The target is an FHA domain-containing protein from Limisphaerales.

Target sequence: MAKLVVKGPNGRDEVLTLKEGVHRFGRSSTNEFVVFDSTVSRFHCEIEVRPDGMWVRDLDSANGTFVDDVPVGSEPVQLRKGQVLRLGDVRMEVRDAPEAPPADQVPMCSIHPTFPASMECTQCHRIFCGSCVHLIRRVGGQYLRLCPVCSGPCVPLTVVPGGAKGLLRGMMDRLLKKRTLRHPFQGE

Starting minibinder sequence: QPNYIAQFYHGDLRFRVRQILENYVAVEIYEKDPGSDGDLYTKLISFILTKDNYKDMLEIVREHQQ

Predicted complex (target, then binder):
Amino acid sequence: MAKLVVKGPNGRDEVLTLKEGVHRFGRSSTNEFVVFDSTVSRFHCEIEVRPDGMWVRDLDSANGTFVDDVPVGSEPVQLRKGQVLRLGDVRMEVRDAPEAPPADQVPMCSIHPTFPASMECTQCHRIFCGSCVHLIRRVGGQYLRLCPVCSGPCVPLTVVPGGAKGLLRGMMDRLLKKRTLRHPFQGE
Amino acid sequence: QPNYIAQFYHGDLRFRVRQILENYVAVEIYEKDPGSDGDLYTKLISFILTKDNYKDMLEIVREHQQ
């Protein structure tokens, strides 16, 4: 989800909440977000909300689309929290926007440095992309994921994107619910 | 080797937290081995969280208290 704050002429701000997907802005009542201002074109711009970012492109508007006073054309430009989006004379603050972790801070596979890590060896603590771990199917249908370096067991390594509280809650609820329902002696 | 900034428990789970970057923590989650009276735990999963998502995680864990 993303949030824009439309700065009103009477000092009354309006908060717009954008779900994932493409949203059209303009003066026409056929837009998802109608902007009532004479400087705004009927079909002014589009904003796309993705899990890893928020992007704006101009739809050949009469008075232009700007991000921090830099003109935006038909090629999408990323919007970041704290920037000011301007449609003609209408200002909108980017209050909240999805973003991926910076690439230089994302842990990378020890063997393929350009691939994000998704597994961690519990024995040697090296990290790997999923394709590097050996998948071994055991009798009884269980799978083991083994380190390509030391053959130690590997566990999932998950990077949670900033602002992804719903994703985090879903993963934690499953982890904690399973443990609170599990009987200590089940399976003996 | 890593210095943990927090360690806590929820049921049979052990949480170990270390700072890995200024705005990021690694949360390592372990499960107590079945039938173990001692300190035998097996790592289940690691998360890399922003500091804000770490606070969210702590709230979720607290909500699962009995």

Every structure here is computed, and every change in binding is a prediction rather than a measurement.

## Design 1

Is p.Glu31Asp + p.Glu59Gln bad news for the binder? No, predicted binding is about level with the parent, the best design so far, which stays in place. The shorter Asp31 keeps the salt bridge to target Arg179 but stops packing against it. Gln59 gives up a salt bridge to target Lys165, which therefore seems dispensable.

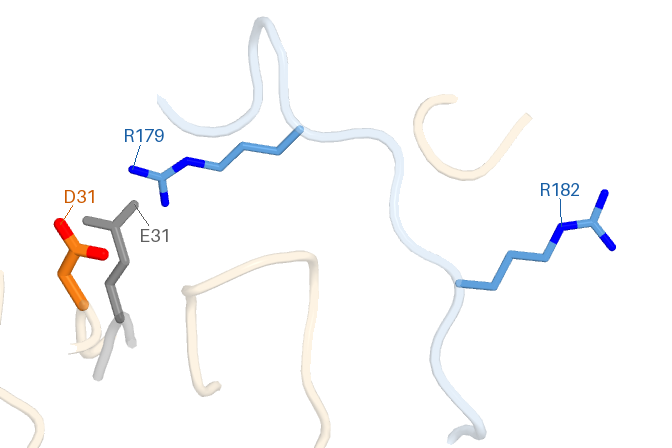
Binder p.Glu31Asp near target Arg179 and Arg182, with the old side chain gray, the new one orange and target residues blue. Throughout, dashed lines are the polar contacts of just the one model drawn; the discussion ignores those that don't recur across predictions.

## Design 2

Does p.Ile60Asp + p.His64Tyr improve on the parent? No, the prediction is a regression, and the variant has no reliable pose. In the parent's helix, Ile60 rests against target Leu168 and Arg169, while His64 hydrogen-bonds to target Asp173 and touches Leu176. Burying a charge at 60 could be costly, though either mutation may contribute.

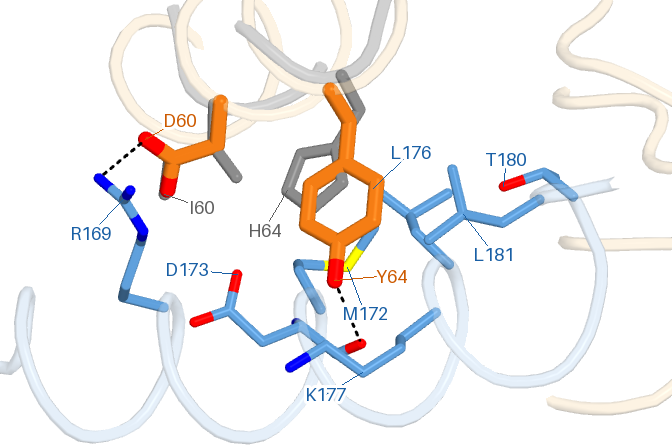
Binder p.Ile60Asp + p.His64Tyr beside target Arg169, Met172, Asp173 and Leu176.

## Design 3

Does p.Phe47Leu + p.Asp52Glu reduce affinity? No, modelled affinity rises, and this becomes the parent. Phe47, in the binder's fourth strand, packs against target Thr158, Met171 and Met172, whereas Leu47 only grazes them. Neither residue at 52 makes a lasting target contact, so the contacts do not explain the gain.

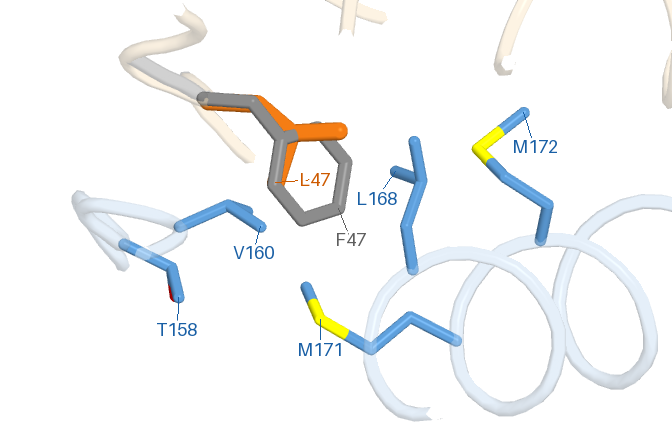
Binder p.Phe47Leu among target Thr158, Met171 and Met172.

## Design 4

Does p.Ser46Asp + p.Asn53Gln lose or gain affinity? It is predicted to lose a great deal, with no dependable pose. Binder Ser46 hydrogen-bonds to target Glu120 and pairs its backbone with Pro156 and Thr158. Aspartate would probably repel Glu120. The longer Gln53 might also miss the hydrogen bond that Asn53, in the binder's helix, makes to the backbone of target Pro161.

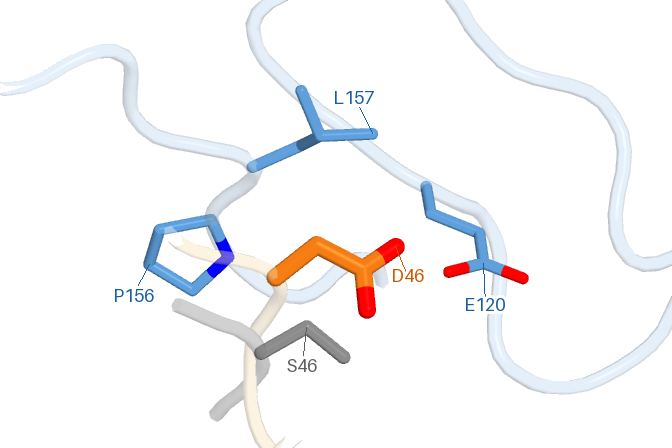
Binder p.Ser46Asp near target Glu120, Pro156 and Leu157.

## Design 5

Does p.Leu47Met + p.Ile48Asn lose affinity? Yes, computed affinity falls sharply, and the pose is uncertain. Binder Ile48 lies against target Pro107, Leu157 and Val159, with backbone hydrogen bonds to Thr158 and Val160. Polar asparagine likely suits this greasy patch poorly, though the effect of Met47 cannot be separated.

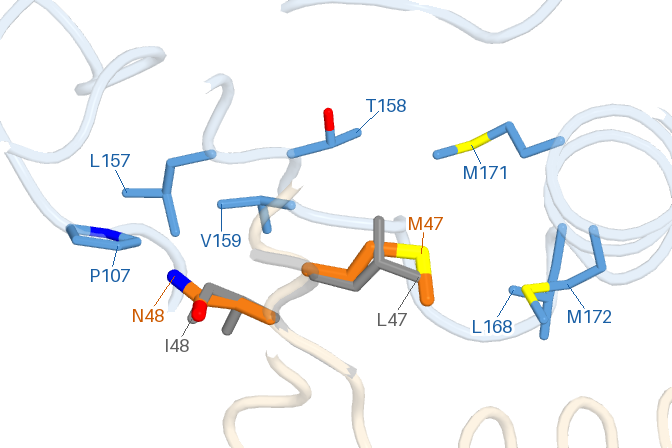
Binder p.Leu47Met + p.Ile48Asn overlaid on the parent's pose, near target Pro107, Leu157, Val159 and Met171.

## Design 6

Is p.Ser46Phe + p.Asn53Leu bad news? Yes, predicted binding suffers badly, and no convincing pose emerges. Neither new side chain can hydrogen-bond to target Glu120 or Pro161, and phenylalanine may crowd the paired strands. Together with design 4, this suggests that at least one of these binder positions needs its small polar residue.

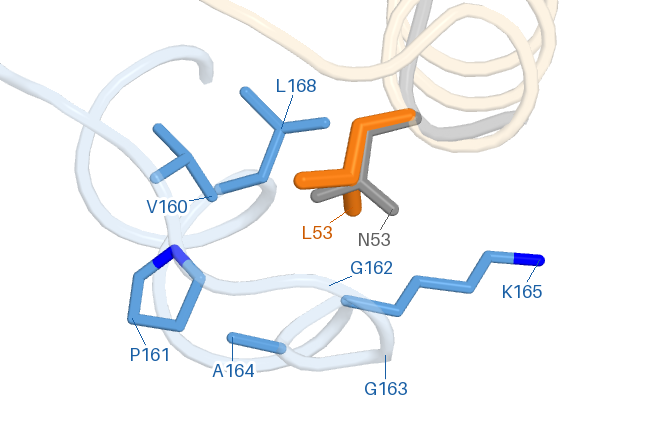
Binder p.Asn53Leu overlaid on the parent's pose, beside target Pro161, Lys165 and Leu168.

## Design 7

Is p.Ile45Tyr + p.Ile60Ala an improvement? No, it is computed to be worse, despite some new contacts elsewhere. Tyr45, in the binder's fourth strand, still packs against target Pro156. Ala60 keeps target Arg169 and Met172 but no longer reaches Leu168. As in design 2, losing isoleucine's nonpolar bulk at 60 is a plausible cost.

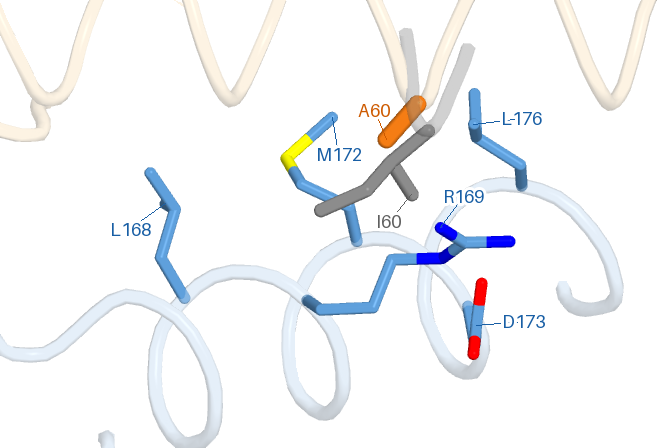
Binder p.Ile60Ala facing target Leu168, Arg169 and Met172.

## Design 8

Does p.Phe15Asp + p.Ile45Ser reduce affinity? Yes, expected affinity drops steeply, without a trustworthy pose. Phe15, in the binder's second strand, covers target Met172, and Ile45 covers target Pro156. Small polar replacements probably leave both nonpolar surfaces poorly matched.

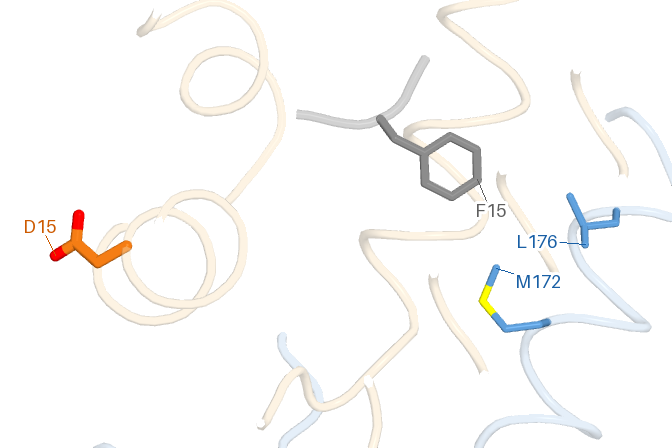
Binder p.Phe15Asp overlaid on the parent's pose, near target Met172 and Leu176.

## Design 9

Does p.Asp56Tyr + p.His64Tyr lose or gain affinity? Neither, by prediction, so the parent stays. In the binder's helix, Tyr56 trades a salt bridge with target Lys165 for a hydrogen bond to Arg169, while still touching the lysine. Tyr64 preserves histidine's contacts with target Asp173 and Leu176 and adds Lys177. Its apparent tolerance points to Asp60 as the likelier problem in design 2.

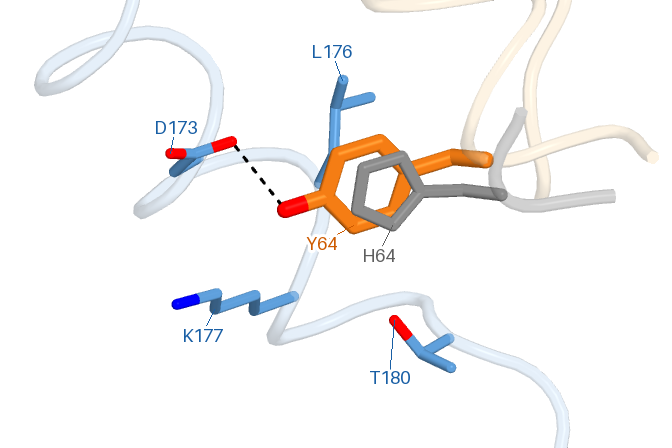
Binder p.His64Tyr beside target Asp173, Leu176 and Lys177.

## Design 10

Does p.Arg18Lys + p.Leu44Asn lose affinity? Yes, modelled affinity declines. In the binder's second strand, Lys18 loses arginine's faint contact with target Glu120. In the fourth, Asn44 brushes target Val155 and Pro156, as leucine does, plus Leu175. Such light contacts explain little, though leucine may help support the binder's own fold.

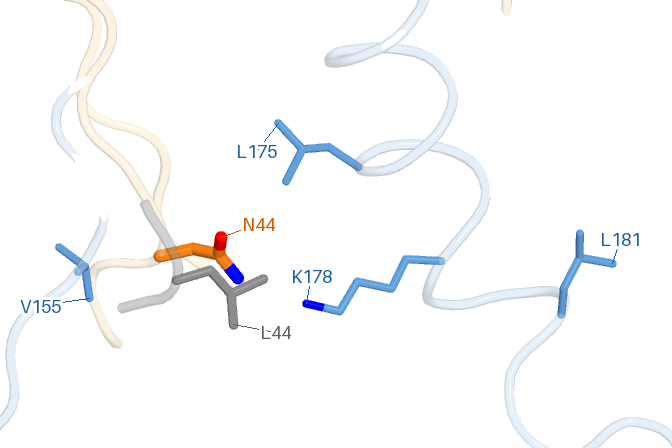
Binder p.Leu44Asn near target Val155 and Leu175.

## Design 11

Is p.Lys43Gly + p.Asp56Phe bad news? No, good news: predicted binding rises, making this the parent. Gly43, in the fourth strand, gives up a salt bridge to target Glu120 and most packing with Thr122 and Val155. Phe56 also loses a salt bridge, but lies against target Lys165 and Arg169, whose long side chains can accommodate a ring.

Binder Pro2, Arg18 and Glu28 now reach target His125. Since tyrosine at 56 came with no gain, removing Lys43 may matter by letting the binder settle differently, but neither mutation is tested alone.

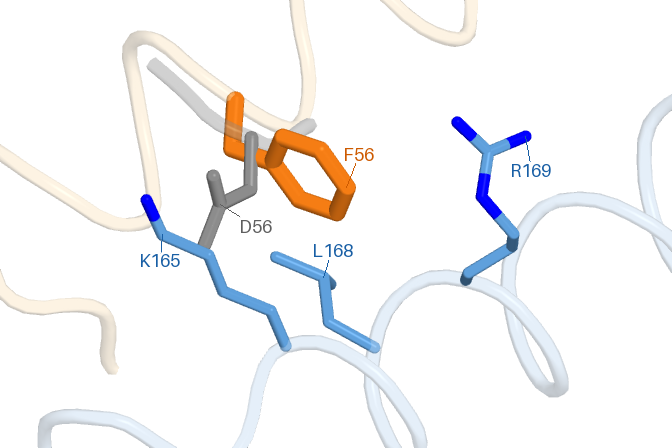
Binder p.Asp56Phe alongside target Lys165, Leu168 and Arg169.

## Design 12

Does p.Leu21Gly + p.Tyr24Arg improve on the parent? Yes, it is a computed improvement, and both mutations carry forward. Tyr24, in the binder's third strand, only skims target Gln105, whereas Arg24 hydrogen-bonds to its backbone. That bond may help, as might a more flexible loop at Gly21, although neither residue at 21 holds a target contact.

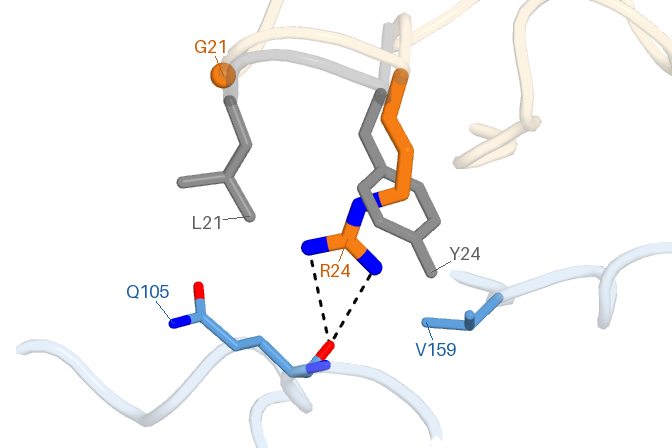
Binder p.Leu21Gly + p.Tyr24Arg with target Gln105 and Val159.

## Design 13

Does p.Arg24Ser + p.Ile45Asn reduce affinity? Yes, predicted affinity falls heavily, and the pose is unreliable. Ser24 is probably too short to reach target Gln105, and Asn45 puts a polar group against target Pro156. Every replacement of binder Ile45 has accompanied a loss, though always with a second mutation.

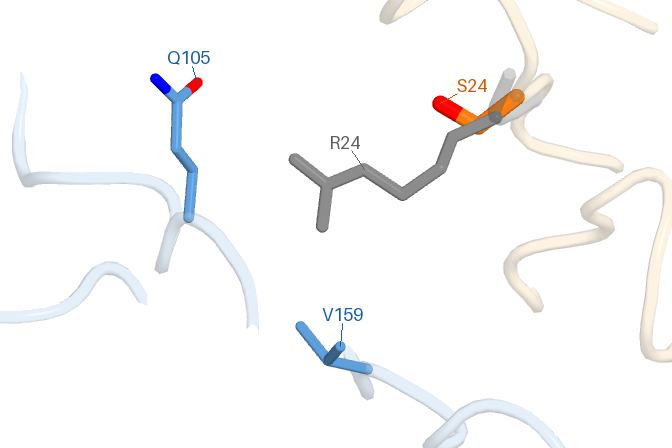
Binder p.Arg24Ser overlaid on the parent's pose, near target Gln105 and Val159.

## Design 14

Does p.Leu47Glu + p.Glu63Ile lose or gain affinity? The model shows a large loss and no settled pose. Binder Leu47 now packs against target Met171, in nonpolar surroundings where a carboxylate would likely be unwelcome. Ile63 also removes the binder helix's salt bridge to target Arg169.

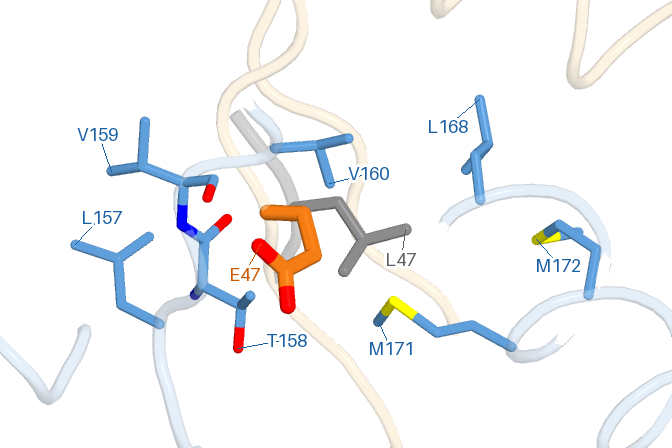
Binder p.Leu47Glu overlaid on the parent's pose, among target Val160, Leu168, Met171 and Met172.

## Design 15

Does p.Arg18Leu + p.Glu63Asn lose affinity? No, computed affinity is about preserved, and the parent stays. Leu18 keeps contact with target His125 but drops the salt bridge Arg18 now makes to Glu120. Asn63 drops the one to target Arg169. Neither bridge seems essential, which casts suspicion on Glu47 in design 14.

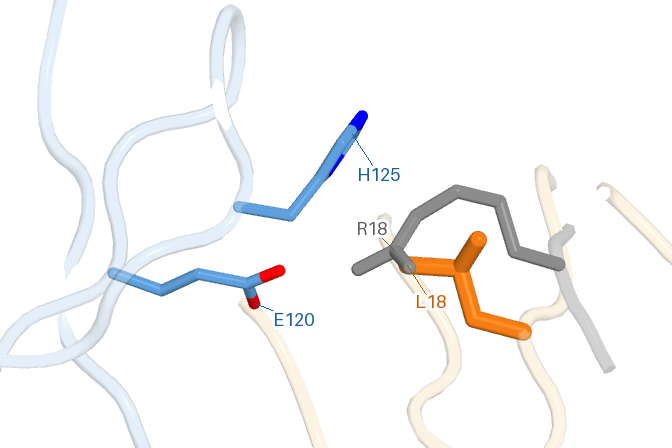
Binder p.Arg18Leu beside target Glu120 and His125.

## Design 16

Is p.Leu44Ser + p.Glu63Leu bad news? Yes, predicted binding suffers. Ser44 still only brushes target Val155, Pro156 and Leu175, but neighboring binder Ile45 loses its packing against Pro156. Leu63 forfeits the bridge to target Arg169, a loss tolerated in design 15. A polar residue at 44 is therefore the likelier cause, echoing design 10.

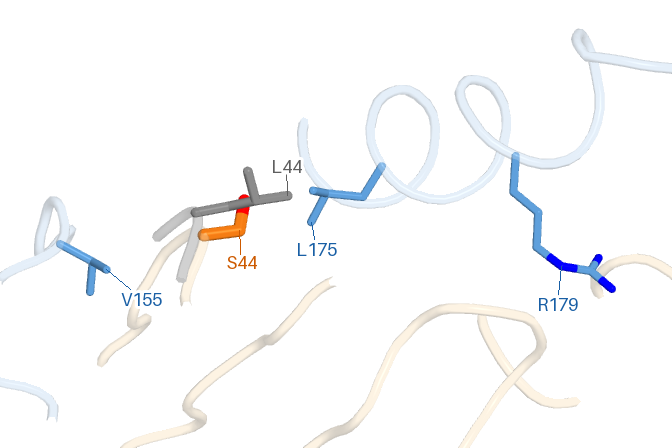
Binder p.Leu44Ser near target Val155, Leu175 and Arg179.

## Design 17

Is p.Tyr30Ser + p.Asn53Trp an improvement? No, it is a large predicted regression. Ser30, in the binder's third strand, loses tyrosine's packing against target Thr122, and binder Glu28 lets go of target His125. Trp53 spreads across target Val160, Gly162 through Lys165, and Leu168, but lacks the hydrogen bond to Pro161. Broader contact apparently fails to make up for these losses.

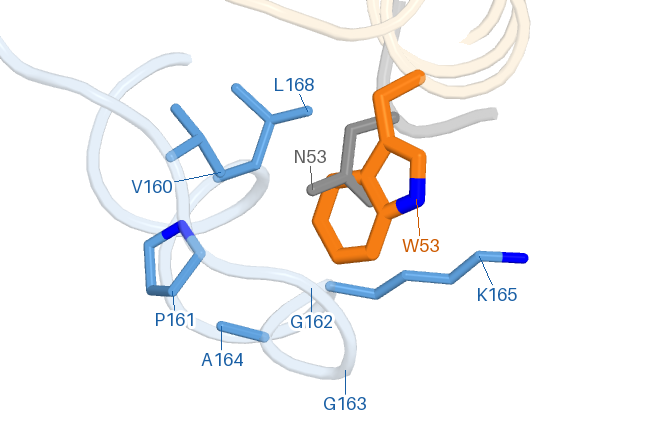
Binder p.Asn53Trp beside target Val160, Pro161, Lys165 and Leu168.

## What the target wants

The best design overall is design 12, carrying p.Leu21Gly + p.Tyr24Arg + p.Lys43Gly + p.Phe47Leu + p.Asp52Glu + p.Asp56Phe. It is predicted to bind far better than the starting design, with a confidently modelled interface.

Final sequence: QPNYIAQFYHGDLRFRVRQIGENRVAVEIYEKDPGSDGDLYTGLISLILTKENYKFMLEIVREHQQ

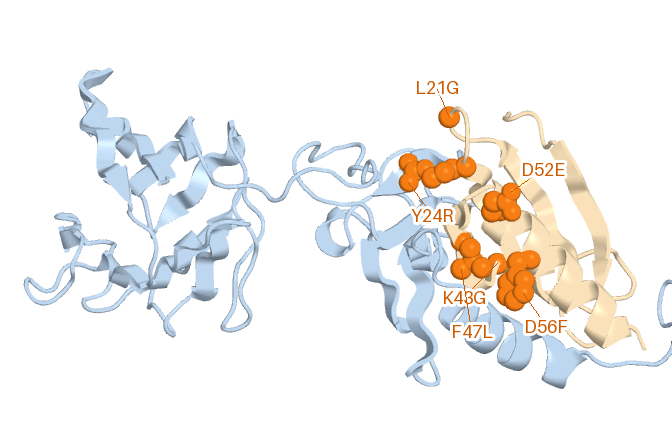
The final complex, with the target pale blue, the binder pale orange and side chains that differ from the start as orange spheres.

The predictions favor a binder strand paired with target Pro156 through Val160, with small polar Ser46 facing target Glu120 and nonpolar Ile45, Leu47 and Ile48 against target Pro156, Met171 and Val159, respectively. They also favor covering the target's helix, with binder Phe15 and Ile60 on Met172 and Phe56 along Lys165 and Arg169. Binder Asn53 and Arg24 supply hydrogen bonds to the backbone of target Pro161 and Gln105.

Because mutations come in pairs, these preferences are inferences. The predictions disfavor polar or charged residues at binder positions 15, 44, 45, 47, 48 and 60, an acid or large ring at 46, and bulkier replacements for Asn53. Salt bridges from binder positions 18, 43, 56, 59 and 63 appear far more negotiable than the strand pairing and the nonpolar packing around it.